The target was ethanolamine-phosphate cytidylyltransferase, represented by the sequence: MKTGITFSPFNHLHAGYVKMLEEAKKQCDYLIVGLQTNPHTDQNYKGLASQSLVERYIQLKACKYVDEIVPYITEQDLEDIMRSYQIDVRIIGEEYKGKDFTAKGYCLEKGIDIYYNKTKYTTKN

The starting binder, a nanobody numbered sequentially along its chain, was: QLQLVESGGGLVQAGGSMRLSCAASANVFNHYVGWHRQAPGKQRELVAKIQGSSTDYADSVKGRFTISRDNTKNTVYLQMNSLKVEDTAVYYCAAGVFSFIWDYWGQGTQVTVSS

Co-folded model of the target and the binder:
Amino acid sequence: MKTGITFSPFNHLHAGYVKMLEEAKKQCDYLIVGLQTNPHTDQNYKGLASQSLVERYIQLKACKYVDEIVPYITEQDLEDIMRSYQIDVRIIGEEYKGKDFTAKGYCLEKGIDIYYNKTKYTTKN
Amino acid sequence: QLQLVESGGGLVQAGGSMRLSCAASANVFNHYVGWHRQAPGKQRELVAKIQGSSTDYADSVKGRFTISRDNTKNTVYLQMNSLKVEDTAVYYCAAGVFSFIWDYWGQGTQVTVSS
């Protein structure tokens, strides 16, 4: 069984997020979603009112591509999750290709595949 | 999937003490982790819960039971003191993103308090 993981606030689970999760699920048999719960991060999303954690969780739970949801707050929490779960593929947006990101070194050290999610489908229309 | 395994249950005399352990297969620091119990013919009830450093208890066990955890072992404990016959139940460890939605459950461990 191949386990994948991706991390995000997932504020307002629009079609773009769903397409990103669909692409992520194609990379693994079991997809874990790290749900960022930091309320201040949620407030900066382009002037949109942040959804409550309950709303974001319910939306993610209803998405057929999501197998498990893990809450996290800090970058250290993200690292702790990466170390405590048996992860085979880390899924992160393509904009991070060639850049540093939390737990990249750990992935490289442990041979965890890094998949750069190509979904750039904008919901701008 | 996150797995939870309870241990430490058994037979104990009234007035005695017992510690239950809930070993998680992964980090649960940001989950709510709760101990629930179900006596025969009764509804399952939340006994104690922990999230981060925050703890909460059912009125029936306040002052007698203490929930705690060891972050290095991904383990949550329930220390049960001054046990009463009424505490006899199957004790379940559960985890969730919220304190009212428990997504993951252990198999349970029997606690029997004899008079």

All structures and binding outcomes described here were computed rather than measured.

The first candidate carried V97→T in CDR3 of the binder, where the valine had rested against target residues Y57 and P71. It was predicted to be a worse binder than the starting design, which remained the parent. The modelling could not place it reliably on the target. Since threonine is nearly the size of valine but has a hydroxyl in place of a methyl group, the site probably disfavored polarity.

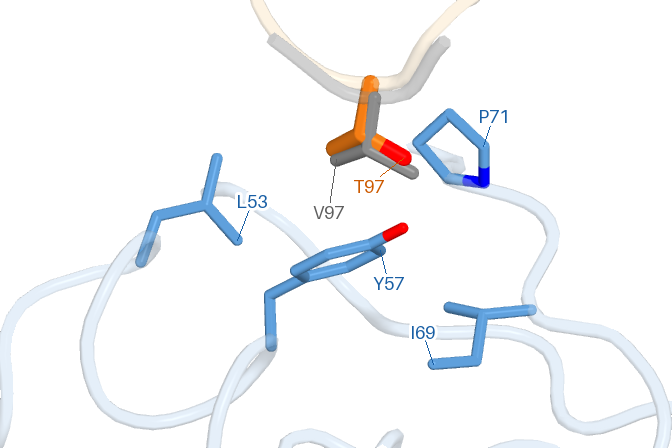
Binder mutation V97→T, with the old side chain in gray, the new one in orange and target residues L53, Y57, I69 and P71 in blue. Throughout, dashed lines are the polar contacts of just the one model drawn; the text follows the consensus of the predictions, so the two can differ.

N30→R/V97→E changed the same valine together with a CDR1 asparagine that lay against the target's P71 and Y72 and hydrogen-bonded to its D77. The predicted interaction with the target suffered greatly, and no dependable binding mode emerged. A charge in the valine's largely nonpolar surroundings could have been costly, as could the length of arginine, but the two effects were not separable.

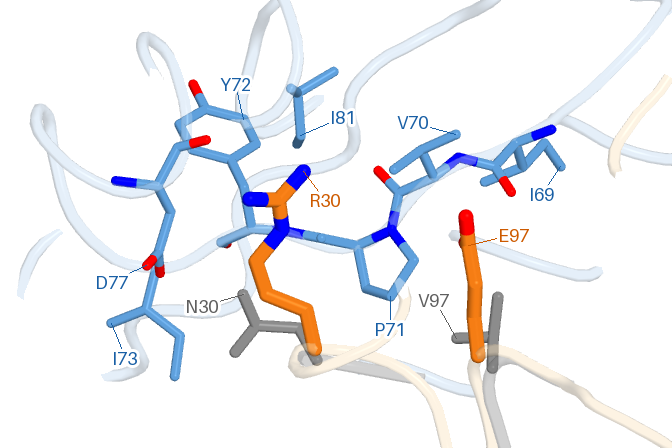
N30→R/V97→E superimposed on the parent's pose, near target residues including I69, P71, Y72 and D77.

In S53→T/D103→E, the CDR2 serine had made no lasting contact, whereas the CDR3 aspartate had formed a hydrogen bond to target Y57 and a salt bridge to target K61. This candidate was computed to be a better binder than the parent and replaced it. Binder E103 kept both interactions and also packed against Y57, while T53 still had no steady partner. The extra methylene of glutamate offered a plausible explanation, although that mutation was not tested alone.

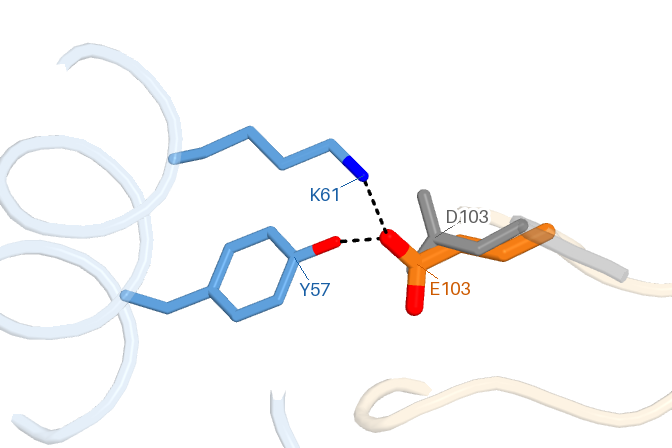
D103→E in the binder, shown with target residues Y57 and K61.

N30→Y put an aromatic ring in place of the small amide that met target P71, Y72 and D77. The predicted verdict on binding was strongly unfavorable, and the parent was retained. No convincing complex was obtained, so it could only be inferred that tyrosine was too bulky or could not reproduce the hydrogen bond to D77.

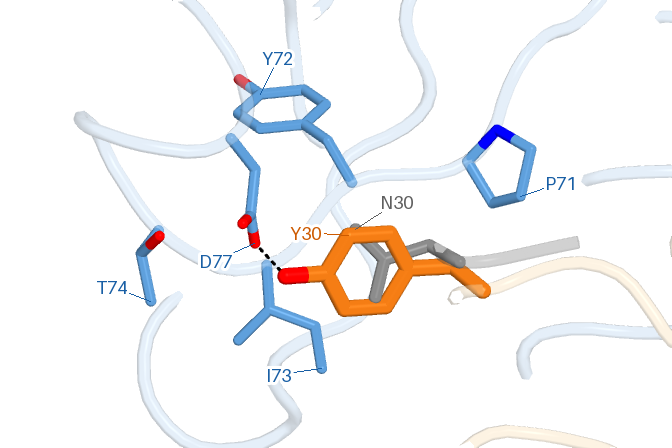
N30→Y beside target residues P71, Y72, I73, T74 and D77.

T53→S/V97→R restored the serine at the uninvolved CDR2 position and replaced the valine adjoining target Y57 and P71. Introducing the pair was predicted to lower binding sharply, and the binder's position became uncertain. Serine had been compatible with the starting complex, so suspicion fell mainly on the long, charged arginine.

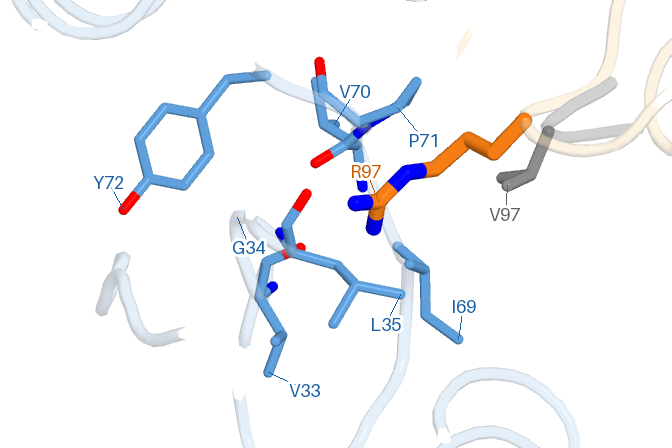
V97→R overlaid on the parent's pose, with target residues including L35, I69, V70 and P71.

N30→G/Y104→G removed two side chains: the asparagine bonded to target D77, and a CDR3 tyrosine that only grazed target E68 and I69 in this parent. With both mutations made, binding was expected to be far poorer. The model gave no trustworthy arrangement of the two proteins. Loss of the asparagine's contacts may have been compounded by the flexibility that glycine brings to a loop.

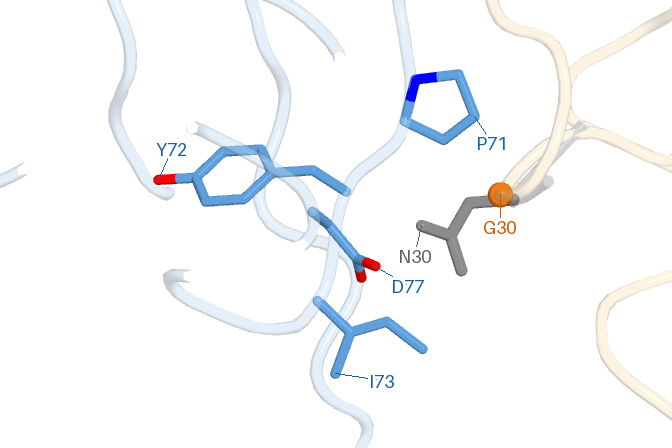
N30→G placed on the parent's pose, alongside target residues P71, Y72, I73 and D77.

F98→L altered a CDR3 phenylalanine that sat against L53, V54 and Y57 on a target helix. The prediction was for a better binder, and this candidate became the parent. Leucine retained all three partners, and new contacts appeared nearby, between binder V97 and target I69 and between binder F100 and target V54. The smaller hydrophobic side chain may have allowed the loop to settle closer to the surface.

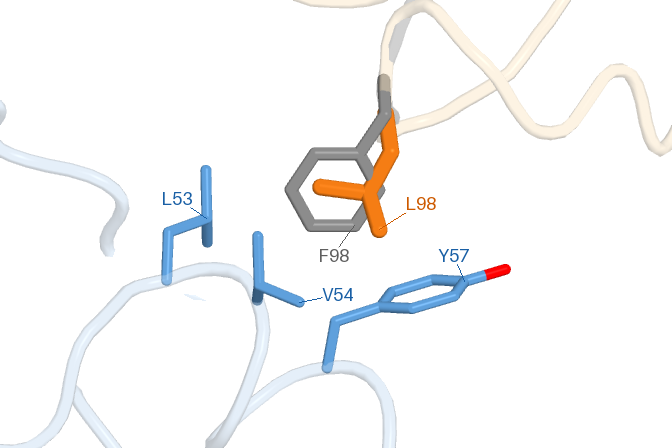
F98→L with target residues L53, V54 and Y57.

Both mutations in N27→Y/F29→W lay in CDR1, where the asparagine had made a backbone hydrogen bond to target S84 and the phenylalanine had scarcely reached target D77. The modelled interaction benefited, and both were carried forward. Binder Y27 preserved the backbone bond, packed along the target's helical D77, D80 and I81, and hydrogen-bonded to D77, while W29 remained marginal. These contacts suggested that tyrosine mattered more, though a contribution from tryptophan could not be excluded.

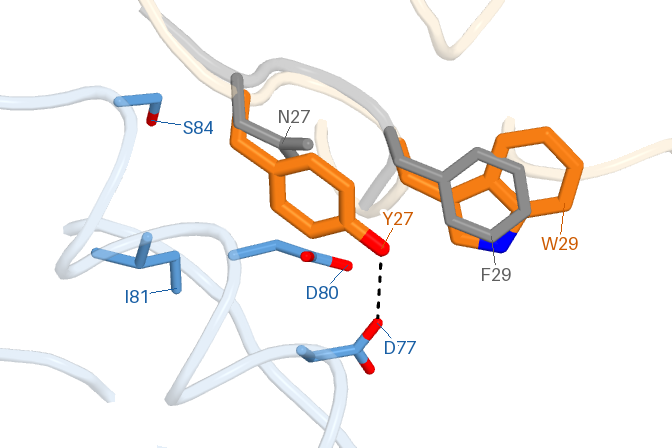
N27→Y/F29→W beside target residues D77, D80, I81 and S84.

N30→L/V97→W was made in this new parent, whose asparagine touched target P71, Y72, I73 and D77 and whose valine touched target Y57, I69 and P71. It was predicted to be a much poorer binder than the parent and could not be positioned with confidence. Leucine cannot form a side-chain hydrogen bond, and tryptophan is far larger than valine, so either could have spoiled the fit.

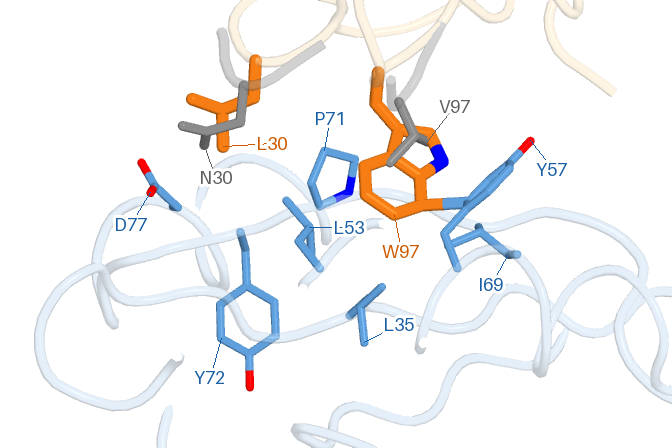
N30→L/V97→W among target residues including Y57, I69, P71, Y72 and D77.

H31→Y/E103→D replaced a CDR1 histidine lying on target V70 and P71 and shortened the glutamate that engaged target Y57 and K61. The computed verdict was strongly unfavorable. Binder Y31 kept the histidine's partners and added a hydrogen bond to the backbone of target I69. However, binder D103 held only its polar interactions, and V97 lost contact with I69. Looser packing may have outweighed the new bond, although the contacts did not fully explain so large a decline.

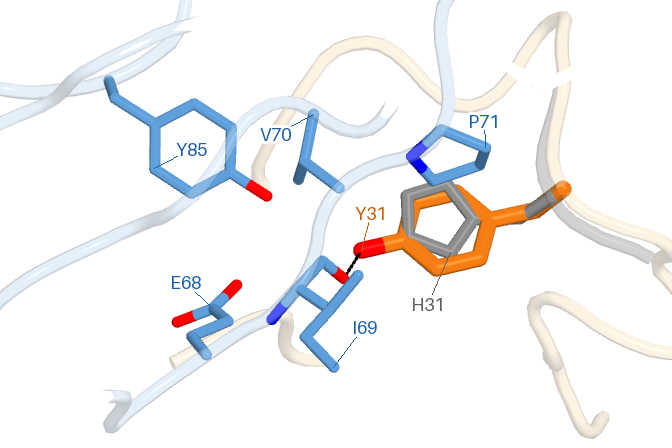
H31→Y with target residues E68, I69, V70, P71 and Y85.

Y27→L/I101→T exchanged the tyrosine spanning target D77, D80 and I81, along with a CDR3 isoleucine that brushed target Y57. These mutations were predicted to reduce binding greatly, leaving no well-defined complex. Leucine lacks both the broad ring and the hydroxyl of tyrosine, a likely disadvantage here, but the threonine might also have disturbed CDR3.

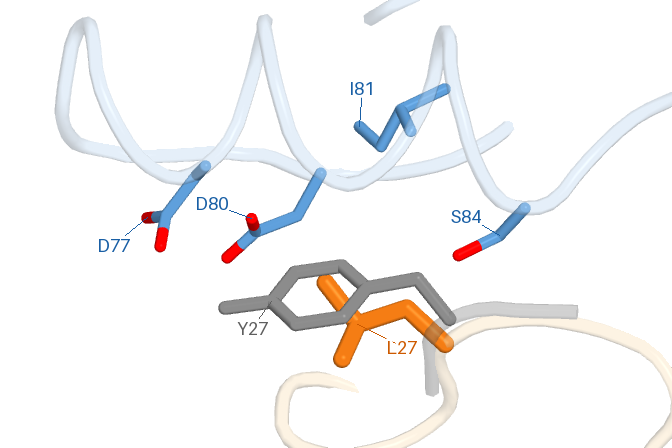
Y27→L near target residues D77, D80, I81 and S84.

A26→G/V97→M involved a CDR1 alanine packed against target S84 and Y85 and the valine beside target Y57, I69 and P71. With these substitutions, binding was expected to be much poorer, and no reliable contacts could be assigned. Glycine may have removed useful packing, while methionine, although hydrophobic, may have been too long for the valine's site.

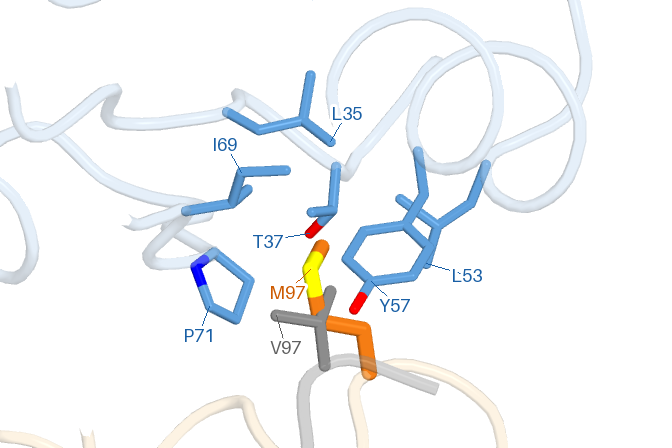
V97→M among target residues including L53, Y57, I69 and P71.

N30→Y was then revisited in the parent containing Y27, W29 and L98, where the asparagine still bonded to target D77 and lay along P71 to I73. It was predicted to be a far worse binder. This time the complex could be interpreted: tyrosine touched target P71, I73 and D77 but had lost both the hydrogen bond and the contact with Y72. The position therefore appeared to need the compact polar geometry of asparagine.

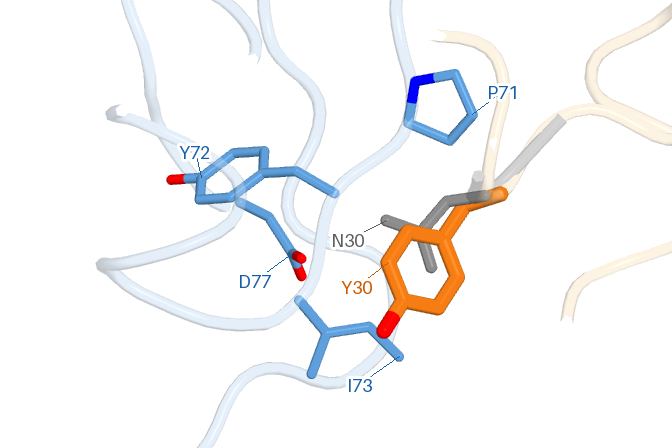
N30→Y shown with target residues P71, Y72, I73 and D77.

L98→M/E103→D changed the leucine on target L53, V54 and Y57 and the glutamate at target Y57 and K61. The predicted interaction suffered. Methionine reached the same three residues, while aspartate kept the hydrogen bond and salt bridge but no longer packed on Y57. This was consistent with a preference for the longer acid, without ruling out a cost from the more flexible methionine.

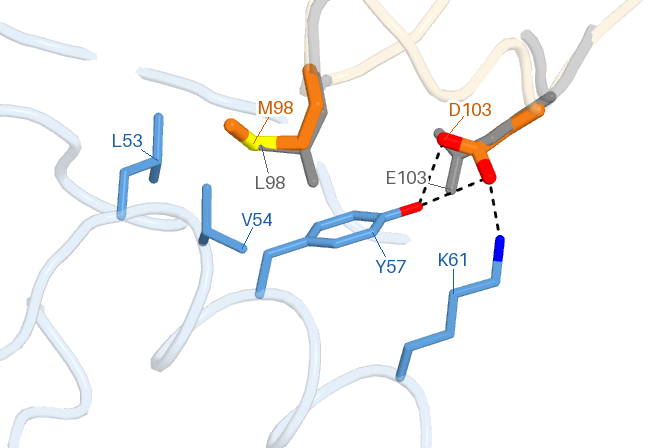
L98→M/E103→D beside target residues L53, V54, Y57 and K61.

Y27→F/E103→Q removed the hydroxyl from the tyrosine bonded to target D77 and the charge from the glutamate paired with target K61. The candidate was computed to bind less well than the parent. Both new residues maintained their packing, and binder F27 gained a backbone bond to target Y85, but the D77 hydrogen bond and the K61 salt bridge disappeared. At least one of those polar interactions probably contributed something that shape alone could not.

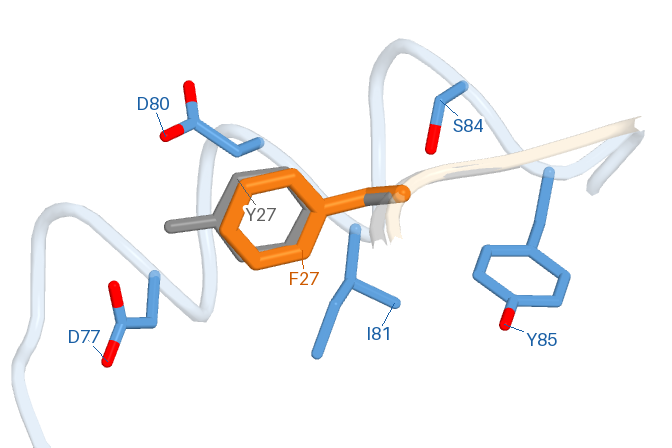
Y27→F with target residues D77, D80, I81, S84 and Y85.

Y104→F took the hydroxyl from the CDR3 tyrosine, which in this parent rested on target E68. The predicted effect on binding was neutral, and the parent was kept. Phenylalanine made the same contact, suggesting that the hydroxyl was dispensable.

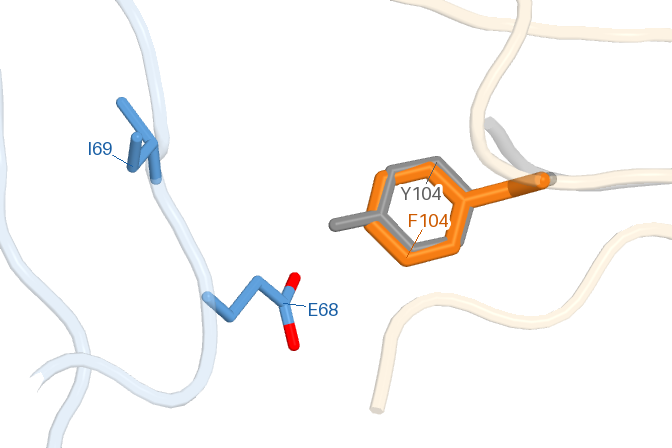
Y104→F next to target residues E68 and I69.

H31→Y/Y104→V replaced the histidine on target V70 and P71 and the tyrosine on target E68. Introducing them was predicted to lower binding. Binder Y31 again kept its packing and bonded to the backbone of target I69, whereas V104 made no consistent contact. The missing ring could have been responsible, but both candidates containing Y31 had fared poorly, so that residue also remained suspect.

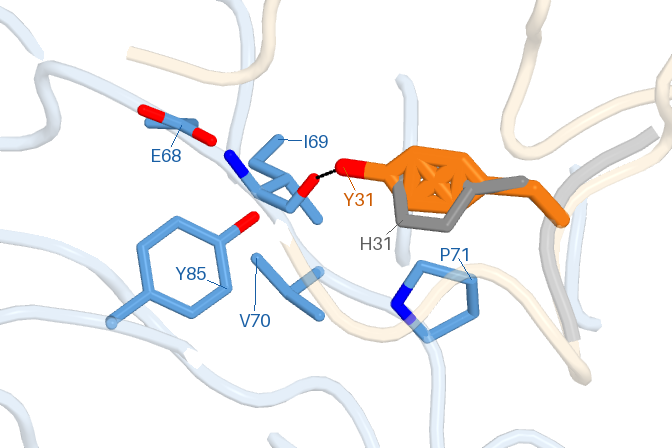
H31→Y alongside target residues E68, I69, V70, P71 and Y85.

V97→L/F100→Y enlarged two CDR3 residues, the valine against target Y57, I69 and P71 and the phenylalanine against target V54. With both in place, binding was expected to be far poorer, and the model found no secure placement. Even one additional carbon may have crowded position 97, although the new hydroxyl near a nonpolar target residue was another possible cause.

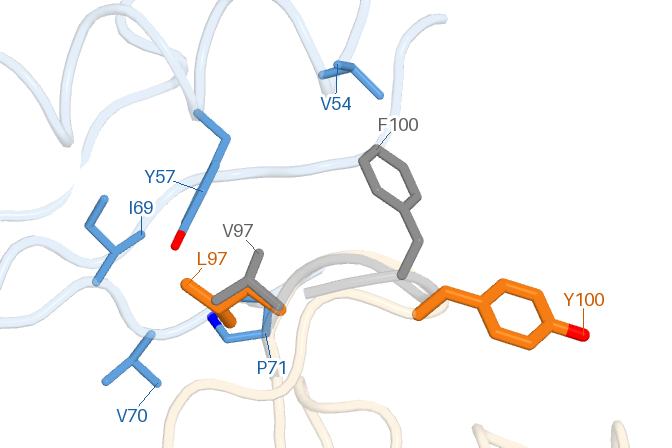
V97→L/F100→Y superimposed on the parent's pose, with target residues V54, Y57, I69, V70 and P71.

The best design overall therefore combined N27→Y/F29→W/S53→T/F98→L/D103→E. It was predicted to bind far better than the starting nanobody, through a confidently modelled interface.

Its sequence was: QLQLVESGGGLVQAGGSMRLSCAASAYVWNHYVGWHRQAPGKQRELVAKIQGTSTDYADSVKGRFTISRDNTKNTVYLQMNSLKVEDTAVYYCAAGVLSFIWEYWGQGTQVTVSS

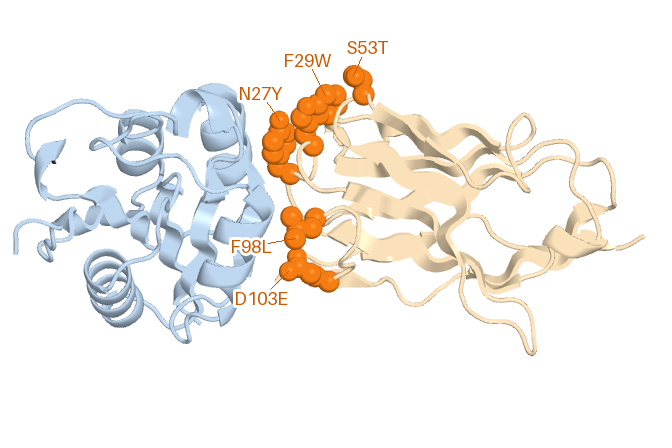
The whole final complex, with the target in pale blue, the binder in pale orange and the side chains that differ from the start as orange spheres.

Taken together, the predictions favored an interface carried by CDR1 and CDR3, supplemented by a backbone hydrogen bond from framework L2 to target E68. In CDR1, they favored tyrosine at 27 to cover the target helix at D77, D80 and I81, and asparagine at 30 to fit against target P71 to I73, with both hydrogen-bonding to D77. Binder A26 and H31 supplied further packing and seemed best retained, although neither was varied alone.

In CDR3, the predictions favored a small, nonpolar valine at 97, leucine over phenylalanine at 98, and a glutamate at 103 that could pack on target Y57 while pairing with K61. Binder F100 added hydrophobic contact with target V54, and either tyrosine or phenylalanine served at 104. The changes to avoid were chiefly polar, charged or larger residues at 97 and any of the tested replacements for N30, since every candidate bearing one was predicted to bind worse. Candidates that shortened or neutralized E103, or lost the hydroxyl of Y27, also fell behind, though always in the company of a second mutation.